The target is a DUF2622 domain-containing protein from Pseudomonadota.

Target sequence: MANFTVRVELHNASSNDYENLHERMEAADFSRTITTTSGEVYHLPNAEYSYSGNKTIEYVRDLARDTAKRVKPNPAILVTKSDGTRRWSGLDED

Starting binder sequence: LSARHIRLRRLKALVKRFLAEKGIKPYYVVIRNGNMVVVQFRAKTTLSEVVRAKYRLRDLLRREGESGSTYIYISVDPYENALNVVIELL

Predicted structure:
Amino acid sequence: MANFTVRVELHNASSNDYENLHERMEAADFSRTITTTSGEVYHLPNAEYSYSGNKTIEYVRDLARDTAKRVKPNPAILVTKSDGTRRWSGLDED
Amino acid sequence: LSARHIRLRRLKALVKRFLAEKGIKPYYVVIRNGNMVVVQFRAKTTLSEVVRAKYRLRDLLRREGESGSTYIYISVDPYENALNVVIELL
């Protein structure tokens, strides 16, 4: 099981487009939150998602791109695979 | 877990229950910066609806004895095109 951090930028997009993006990404198992091993839930910064799965980074990139393309053409996608840890500060607690 | 954080979690739970009882559906209710409960409404919610929600939450805080130890105000989140009702601990 690997963790990925995914950043998505839509071009020429409205707030409604971003709401649609969030719904579609959630349906594709991209979460706007992360959950700690103790069960605490934190909201990721805007434009970021978390994906967990036994998948390649290329698979995660392509899934994110194909999902975002349904909202707006030519989305900017960056995927980073976690080395097993992530650290944060200042995130909203759910 | 600090006493302040326990108070924030209790306050958040109270706010969520109250809004649900009133049929008010925010986008989320979160703890921010270790001193705030933030109730976010997205752009489909009008300013007047958000203002009414703020005053209802102020009344709740008063009933629960929290009014003298909190500030309540509306803030804008331009990135999400959203309005927040913020309950900040003094």
């Amino acid at each position: 099981m690997a963790n990925f951090t995914v950043r998505v930028e839509l071009h020429n997009a409205s707030s409604n487009d971003y709401e649609n993006l969030h719904e579609r990404m959630e349906a594709a198992d991209f979460s706007r939150t992360i959950t700690t091993t103790s069960g605490e839930v934190y909201h990721l910064p805007n434009a970021e998602y978390s994906y967990s799965g036994n998948k390649t980074i290329e698979y995660v990139r392509d899934l994110a791109r194909d999902t975002a393309k349904r909202v707006k053409p030519n989305p900017a996608i960056l995927v980073t695979k976690s080395d097993g840890t992530r650290r944060w500060s200042g995130l909203d607690e759910d | 877990l600090s006493a302040r954080h326990i108070r924030l979690r209790r306050l958040k739970a109270l706010v969520k229950r109250f809004l649900a009882e009133k049929g008010i559906k925010p986008y989320y209710v979160v703890i921010r910066n270790g001193n705030m409960v933030v109730v976010q409404f997205r752009a489909k919610t009008t300013l007047s609806e958000v203002v009414r929600a703020k005053y209802r939450l102020r009344d709740l805080l008063r009933r629960e004895g929290e009014s003298g130890s909190t500030y309540i105000y509306i803030s804008v989140d331009p990135y999400e095109n959203a309005l927040n009702v913020v309950i900040e601990l003094l």

Every structure and binding effect described here is a computational prediction, not a measurement.

The first variant had glutamate in place of binder Arg32, which formed a salt bridge with target Asp92, and valine in place of Asn81, which hydrogen-bonded to target Ser15. It was predicted to bind far worse than the starting design, which remained the incumbent. No reliable complex emerged. Repulsion between glutamate and Asp92 was plausible, but neither substitution was isolated.

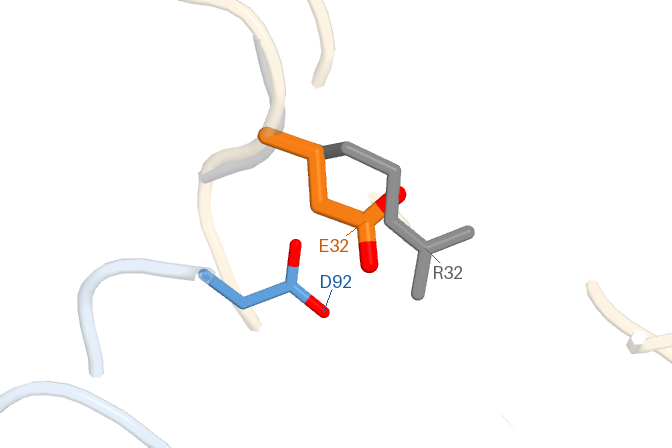
Glutamate (orange) in place of binder Arg32 (gray) by target Asp92 (blue), overlaid on the earlier pose. The close-ups each come from a single predicted structure, whose polar contacts are dashed; some don't hold up in repeat predictions, and the text doesn't count them.

Tyrosine in place of binder Glu80 removed a salt bridge to target Arg32 from a loop residue that also touched target Asn46. The computed verdict was a far better binder, which became the incumbent. The tyrosine lay against target Tyr18, His22 and Asn46 and hydrogen-bonded to the Ala47 backbone, suggesting a site suited to a ring with a polar tip.

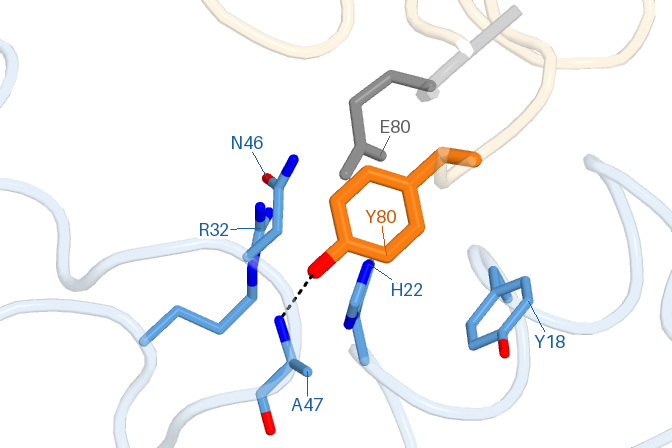
Tyrosine in place of Glu80, with target Tyr18, His22, Arg32, Asn46 and Ala47.

Alanine went in place of binder Tyr27, a first-strand residue that touched target Glu19 and His22 and hydrogen-bonded to target Arg32. Under this substitution, predicted binding improved, and it was carried forward. Alanine made no lasting target contact, so the contacts did not explain the gain.

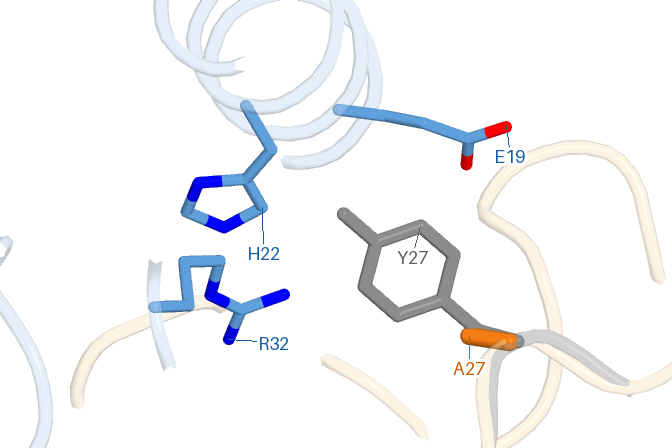
Alanine in place of Tyr27, with target Glu19, His22 and Arg32.

Leucine in place of binder Arg32 altered the partner of target Asp92. This variant was predicted to bind far worse than the incumbent, and could not be placed reliably on the target. Since leucine is uncharged, the result suggested that the salt bridge itself mattered.

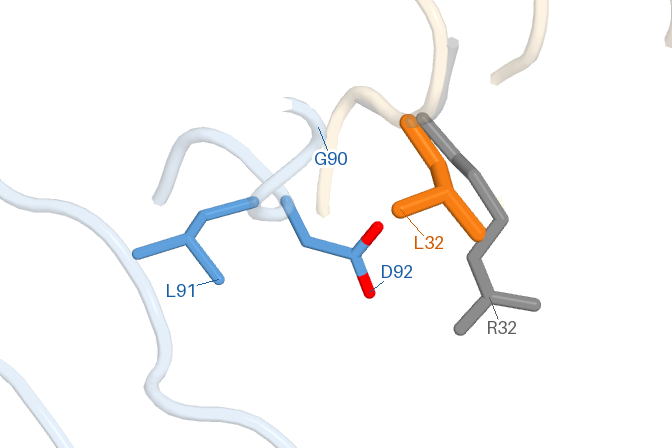
Leucine in place of Arg32, overlaid on the earlier pose, with target Gly90, Leu91 and Asp92.

Next came tyrosines in place of binder Arg42 and Ala43. In this loop, the arginine grazed target Glu19, while the alanine touched target Ser15, Asn16 and Glu19 and hydrogen-bonded through its backbone to Glu19. The pair was rated a worse binder by prediction and was dropped. Tyr42 rested on Glu19 and Tyr43 kept alanine's contacts, leaving the decline unexplained.

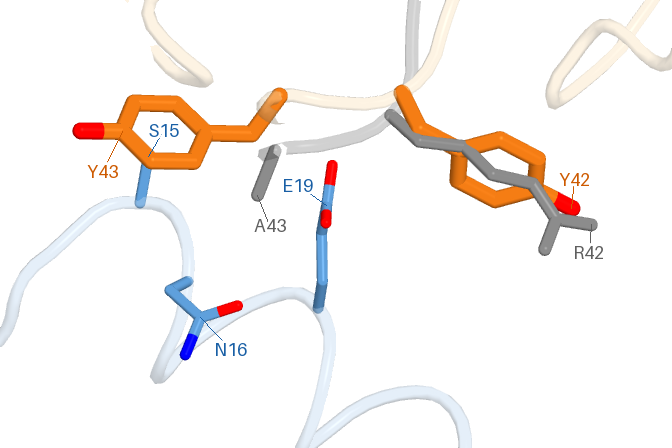
Tyrosines in place of Arg42 and Ala43, with target Ser15, Asn16 and Glu19.

Asparagine in place of binder Ala43 changed only the residue lying against target Ser15, Asn16 and Glu19. Predicted binding became far worse. Asparagine only brushed Asn16 and Glu19, and binder Tyr80 slipped off target Tyr18 and Asn46. The polar amide probably fitted poorly against this helix.

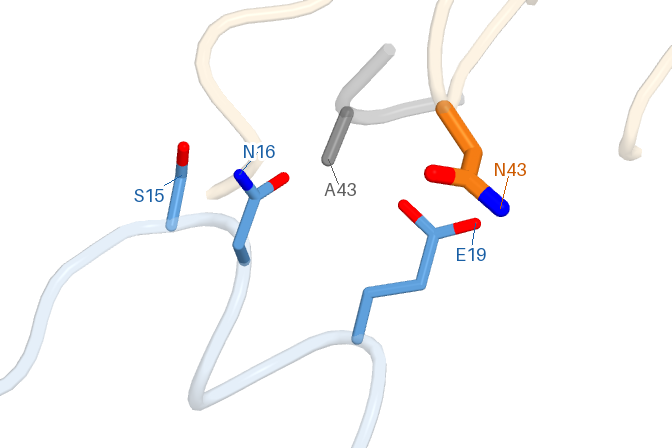
Asparagine in place of Ala43, with target Ser15, Asn16 and Glu19.

Alanine in place of binder Val29 shortened a first-strand residue that scarcely reached target Asp94. The variant was predicted to bind about as well as the incumbent, which was retained. Alanine's contact was equally faint, so valine's extra bulk appeared dispensable.

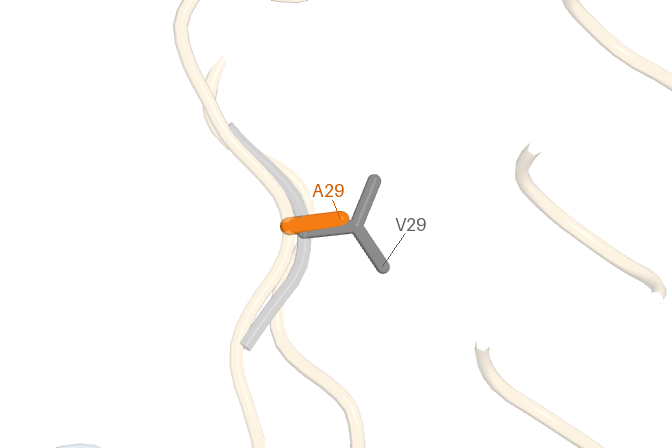
Alanine in place of Val29, with no target residue close enough to draw.

Asparagine went in place of Lys12, which reached from the binder's first helix to touch target Asp94 and hydrogen-bond to its backbone. The change was computed to be roughly neutral and was not kept. Asparagine merely grazed Asp94, implying that the hydrogen bond contributed little.

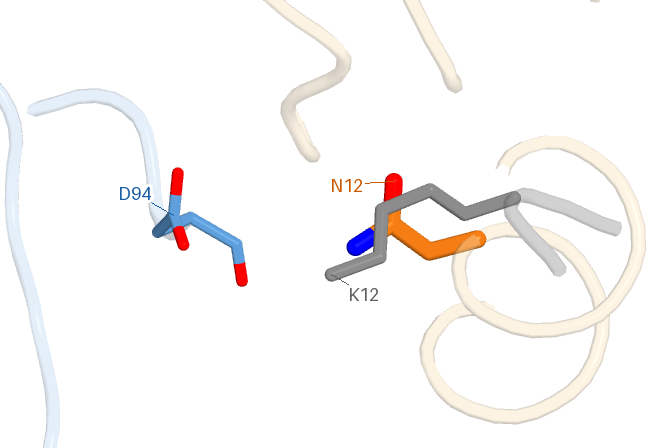
Asparagine in place of Lys12, with target Asp94.

Lysine in place of binder Tyr80 removed the ring that touched target Tyr18, His22 and Asn46 and bonded to the Ala47 backbone. With lysine, predicted binding was far worse. It hydrogen-bonded to target Asn46 and, through its backbone, Ser15, but sat near target Arg32. Repulsion probably compounded the loss of the ring.

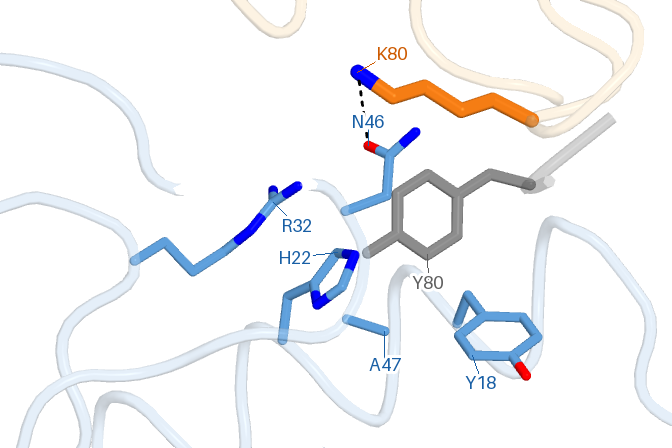
Lysine in place of Tyr80, with target Tyr18, His22, Arg32, Asn46 and Ala47.

Histidine in place of binder Tyr80 put a smaller ring into the same site. This variant was predicted to bind worse than the incumbent. Histidine kept only a hydrogen bond to target His22, apparently too short to span the site as tyrosine had.

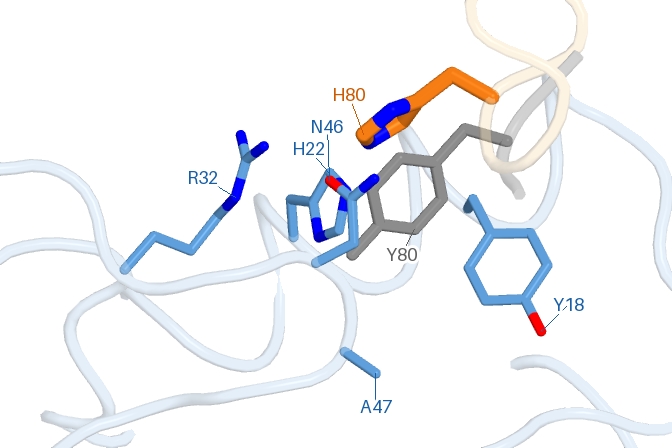
Histidine in place of Tyr80, with target Tyr18, His22, Arg32, Asn46 and Ala47.

Threonine went in place of binder Val29, the marginal neighbor of target Asp94. The prediction was a far worse binder, with no dependable bound arrangement. Target contacts offered no explanation. Because alanine was tolerated, the binder's own fold may have needed a nonpolar residue here.

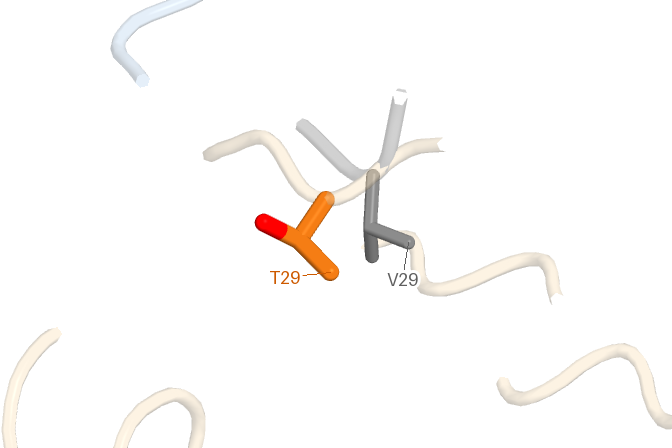
Threonine in place of Val29, with no target residue close enough to draw.

Proline in place of Asp77, in the binder's third strand, altered a hydrogen-bond partner of target Asn46. Under this substitution, computed binding was far worse. Proline made no steady target contact, and binder Ala43 and Tyr79 also lost contacts. Besides forfeiting the bond, proline's rigid backbone may have distorted the strand.

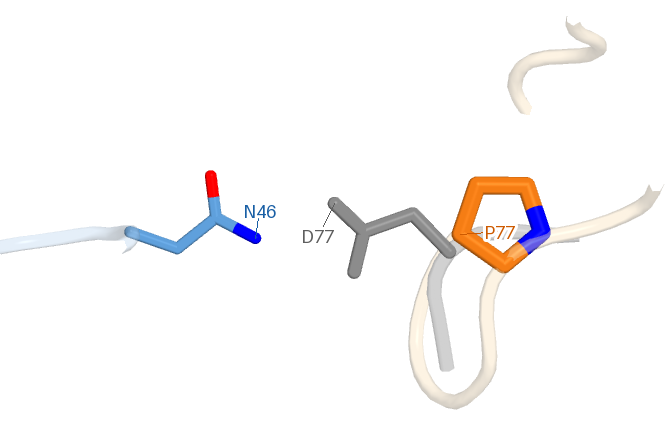
Proline in place of Asp77, with target Asn46.

Another variant had glutamate in place of binder Tyr80, the ring against target Tyr18, His22 and Asn46, and lysine in place of Asn81, which by then only skimmed target Ser15. It was predicted to bind about as well as the incumbent and was not adopted. Glu80 bonded to target His22 and regained its salt bridge with target Arg32, while Lys81 hydrogen-bonded to the backbone of target Ala13. Together these may have offset the missing ring.

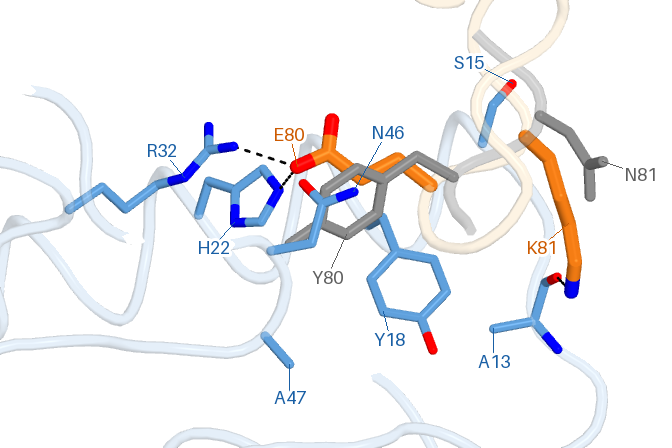
Glutamate in place of Tyr80 and lysine in place of Asn81, with target Ala13, Ser15, Tyr18, His22, Arg32, Asn46 and Ala47.

Glutamate in place of binder Lys12, beside target Asp94, accompanied lysine in place of Tyr79, a loop residue against target Tyr18, Asn46 and Ala47. The computed result was a far worse binder with no credible placement. Repulsion from Asp94, loss of the ring, or both could have been responsible.

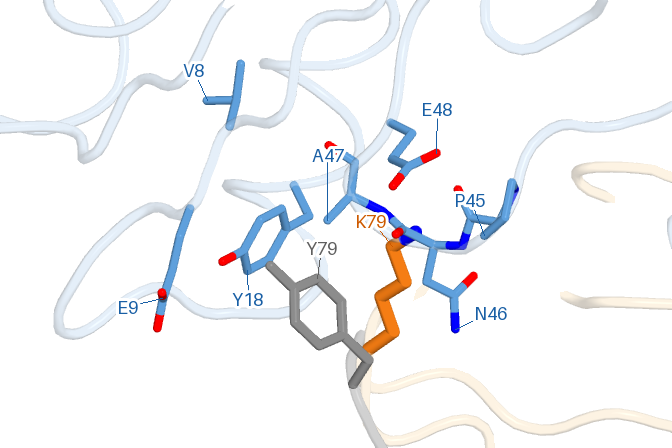
Lysine in place of Tyr79, overlaid on the earlier pose, with target residues including Tyr18, Asn46 and Ala47.

Isoleucine went in place of binder Arg9, salt-bridged to target Glu93, and leucine in place of Tyr28, which rested on target His43. Predicted binding was essentially unaffected, and the incumbent stayed. Isoleucine had no steady contact and leucine only grazed target Arg32 and His43, suggesting that neither original contact was essential.

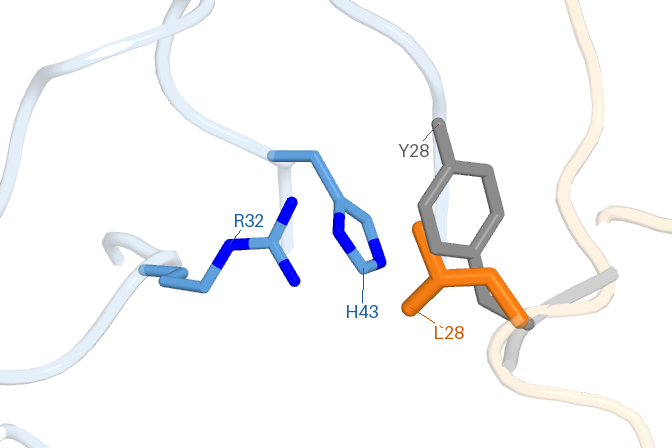
Leucine in place of Tyr28, with target Arg32 and His43.

Methionine in place of binder Ile31, which touched target Glu93 and paired with its backbone, was combined with tyrosine in place of Ala43, against target Ser15, Asn16 and Glu19. The variant was predicted to bind worse than the incumbent. Both positions kept their contacts, although binder Val30 lost touch with Glu93. Tyr43 had now appeared twice in weaker predicted binders, but never alone.

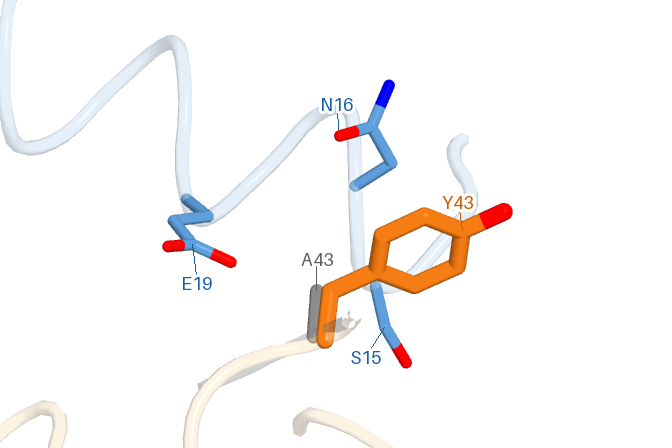
Tyrosine in place of Ala43, with target Ser15, Asn16 and Glu19.

Arginine went in place of binder Val29, which lay just within reach of target Asp94. The prediction marked it as a far worse binder. Arginine hydrogen-bonded to target His43 but approached target Arg32, and binder His5 and Arg9 lost their bonds to target Glu93. Repulsion may have contributed, and the result again fitted a need for a nonpolar residue here.

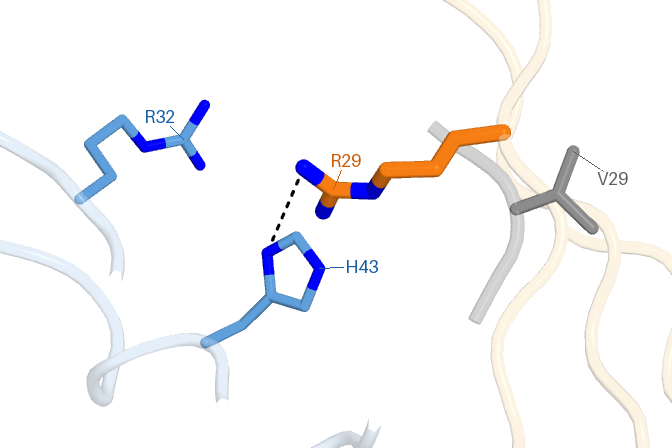
Arginine in place of Val29, with target Arg32 and His43.

Phenylalanine in place of binder Ala82 and glutamate in place of Asn84 changed fourth-strand residues with no steady target contact. Under these substitutions, predicted binding improved, and the variant became the incumbent. Phe82 settled against target Ser15 and Glu19, while Glu84 made no lasting contact. Added packing on the helix was a plausible cause, though neither substitution was tested alone.

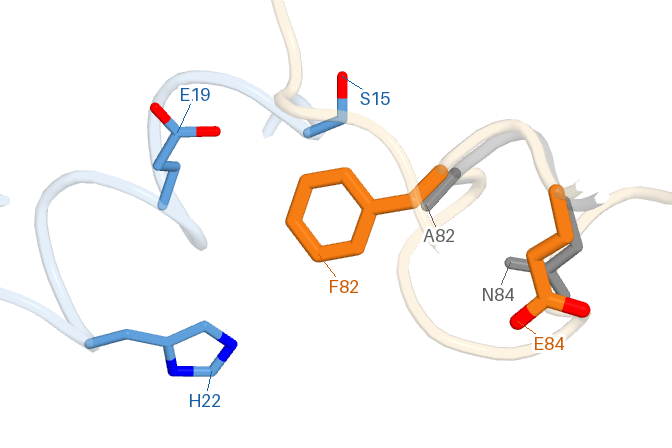
Phenylalanine in place of Ala82 and glutamate in place of Asn84, with target Ser15, Glu19 and His22.

Arginine went in place of binder Tyr80, which still spanned target Tyr18, His22, Asn46 and Ala47. This variant was predicted to bind far worse than the incumbent. Arginine touched and hydrogen-bonded to Asn46 but, like lysine, probably suffered from the nearby positive charge of target Arg32.

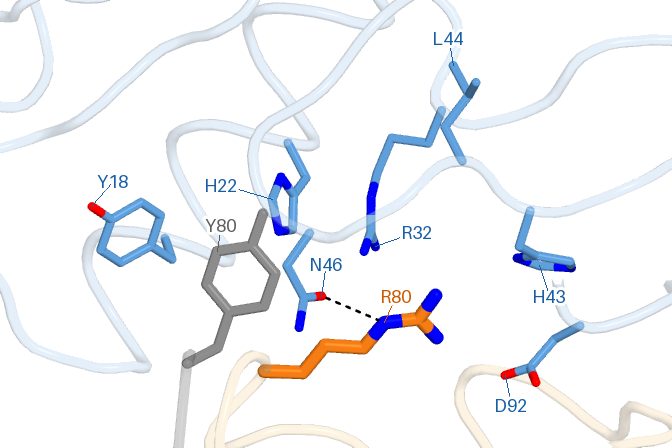
Arginine in place of Tyr80, with target residues including Tyr18, His22, Arg32 and Asn46.

The best design overall carried Ala27, Tyr80, Phe82 and Glu84. It had a confidently modelled interface and was predicted to bind far better than the starting design.

Final binder sequence: LSARHIRLRRLKALVKRFLAEKGIKPAYVVIRNGNMVVVQFRAKTTLSEVVRAKYRLRDLLRREGESGSTYIYISVDPYYNFLEVVIELL

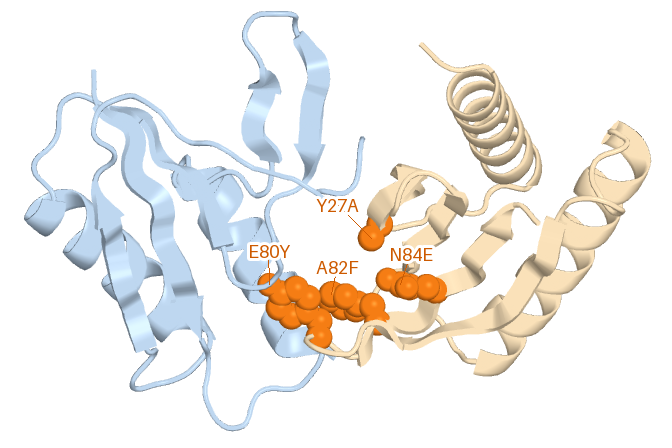
The final complex, with the target pale blue, the binder pale orange and side chains differing from the start as orange spheres.

The predictions favored a binder that held two regions of this target. At the acidic tail, they favored binder Arg32 opposite target Asp92, with the adjacent Ile31 pairing with the Glu93 backbone. Binder Arg9, Lys12 and Tyr28 appeared more replaceable. Along the target's helix and the loop at Asn46, they favored tyrosine at binder position 80, alanine at 43 and a hydrogen-bonding aspartate at 77. Phenylalanine at 82 was favored together with glutamate at 84, and alanine surpassed tyrosine at 27. Glutamate at 80 was a comparable alternative when paired with lysine at 81.

The predictions disfavored positive charge at binder position 80, near target Arg32, and to a lesser degree histidine there. They also argued against losing binder Arg32, or placing asparagine at 43 or proline at 77. Position 29, despite having almost no target contact, fared best with a small nonpolar side chain.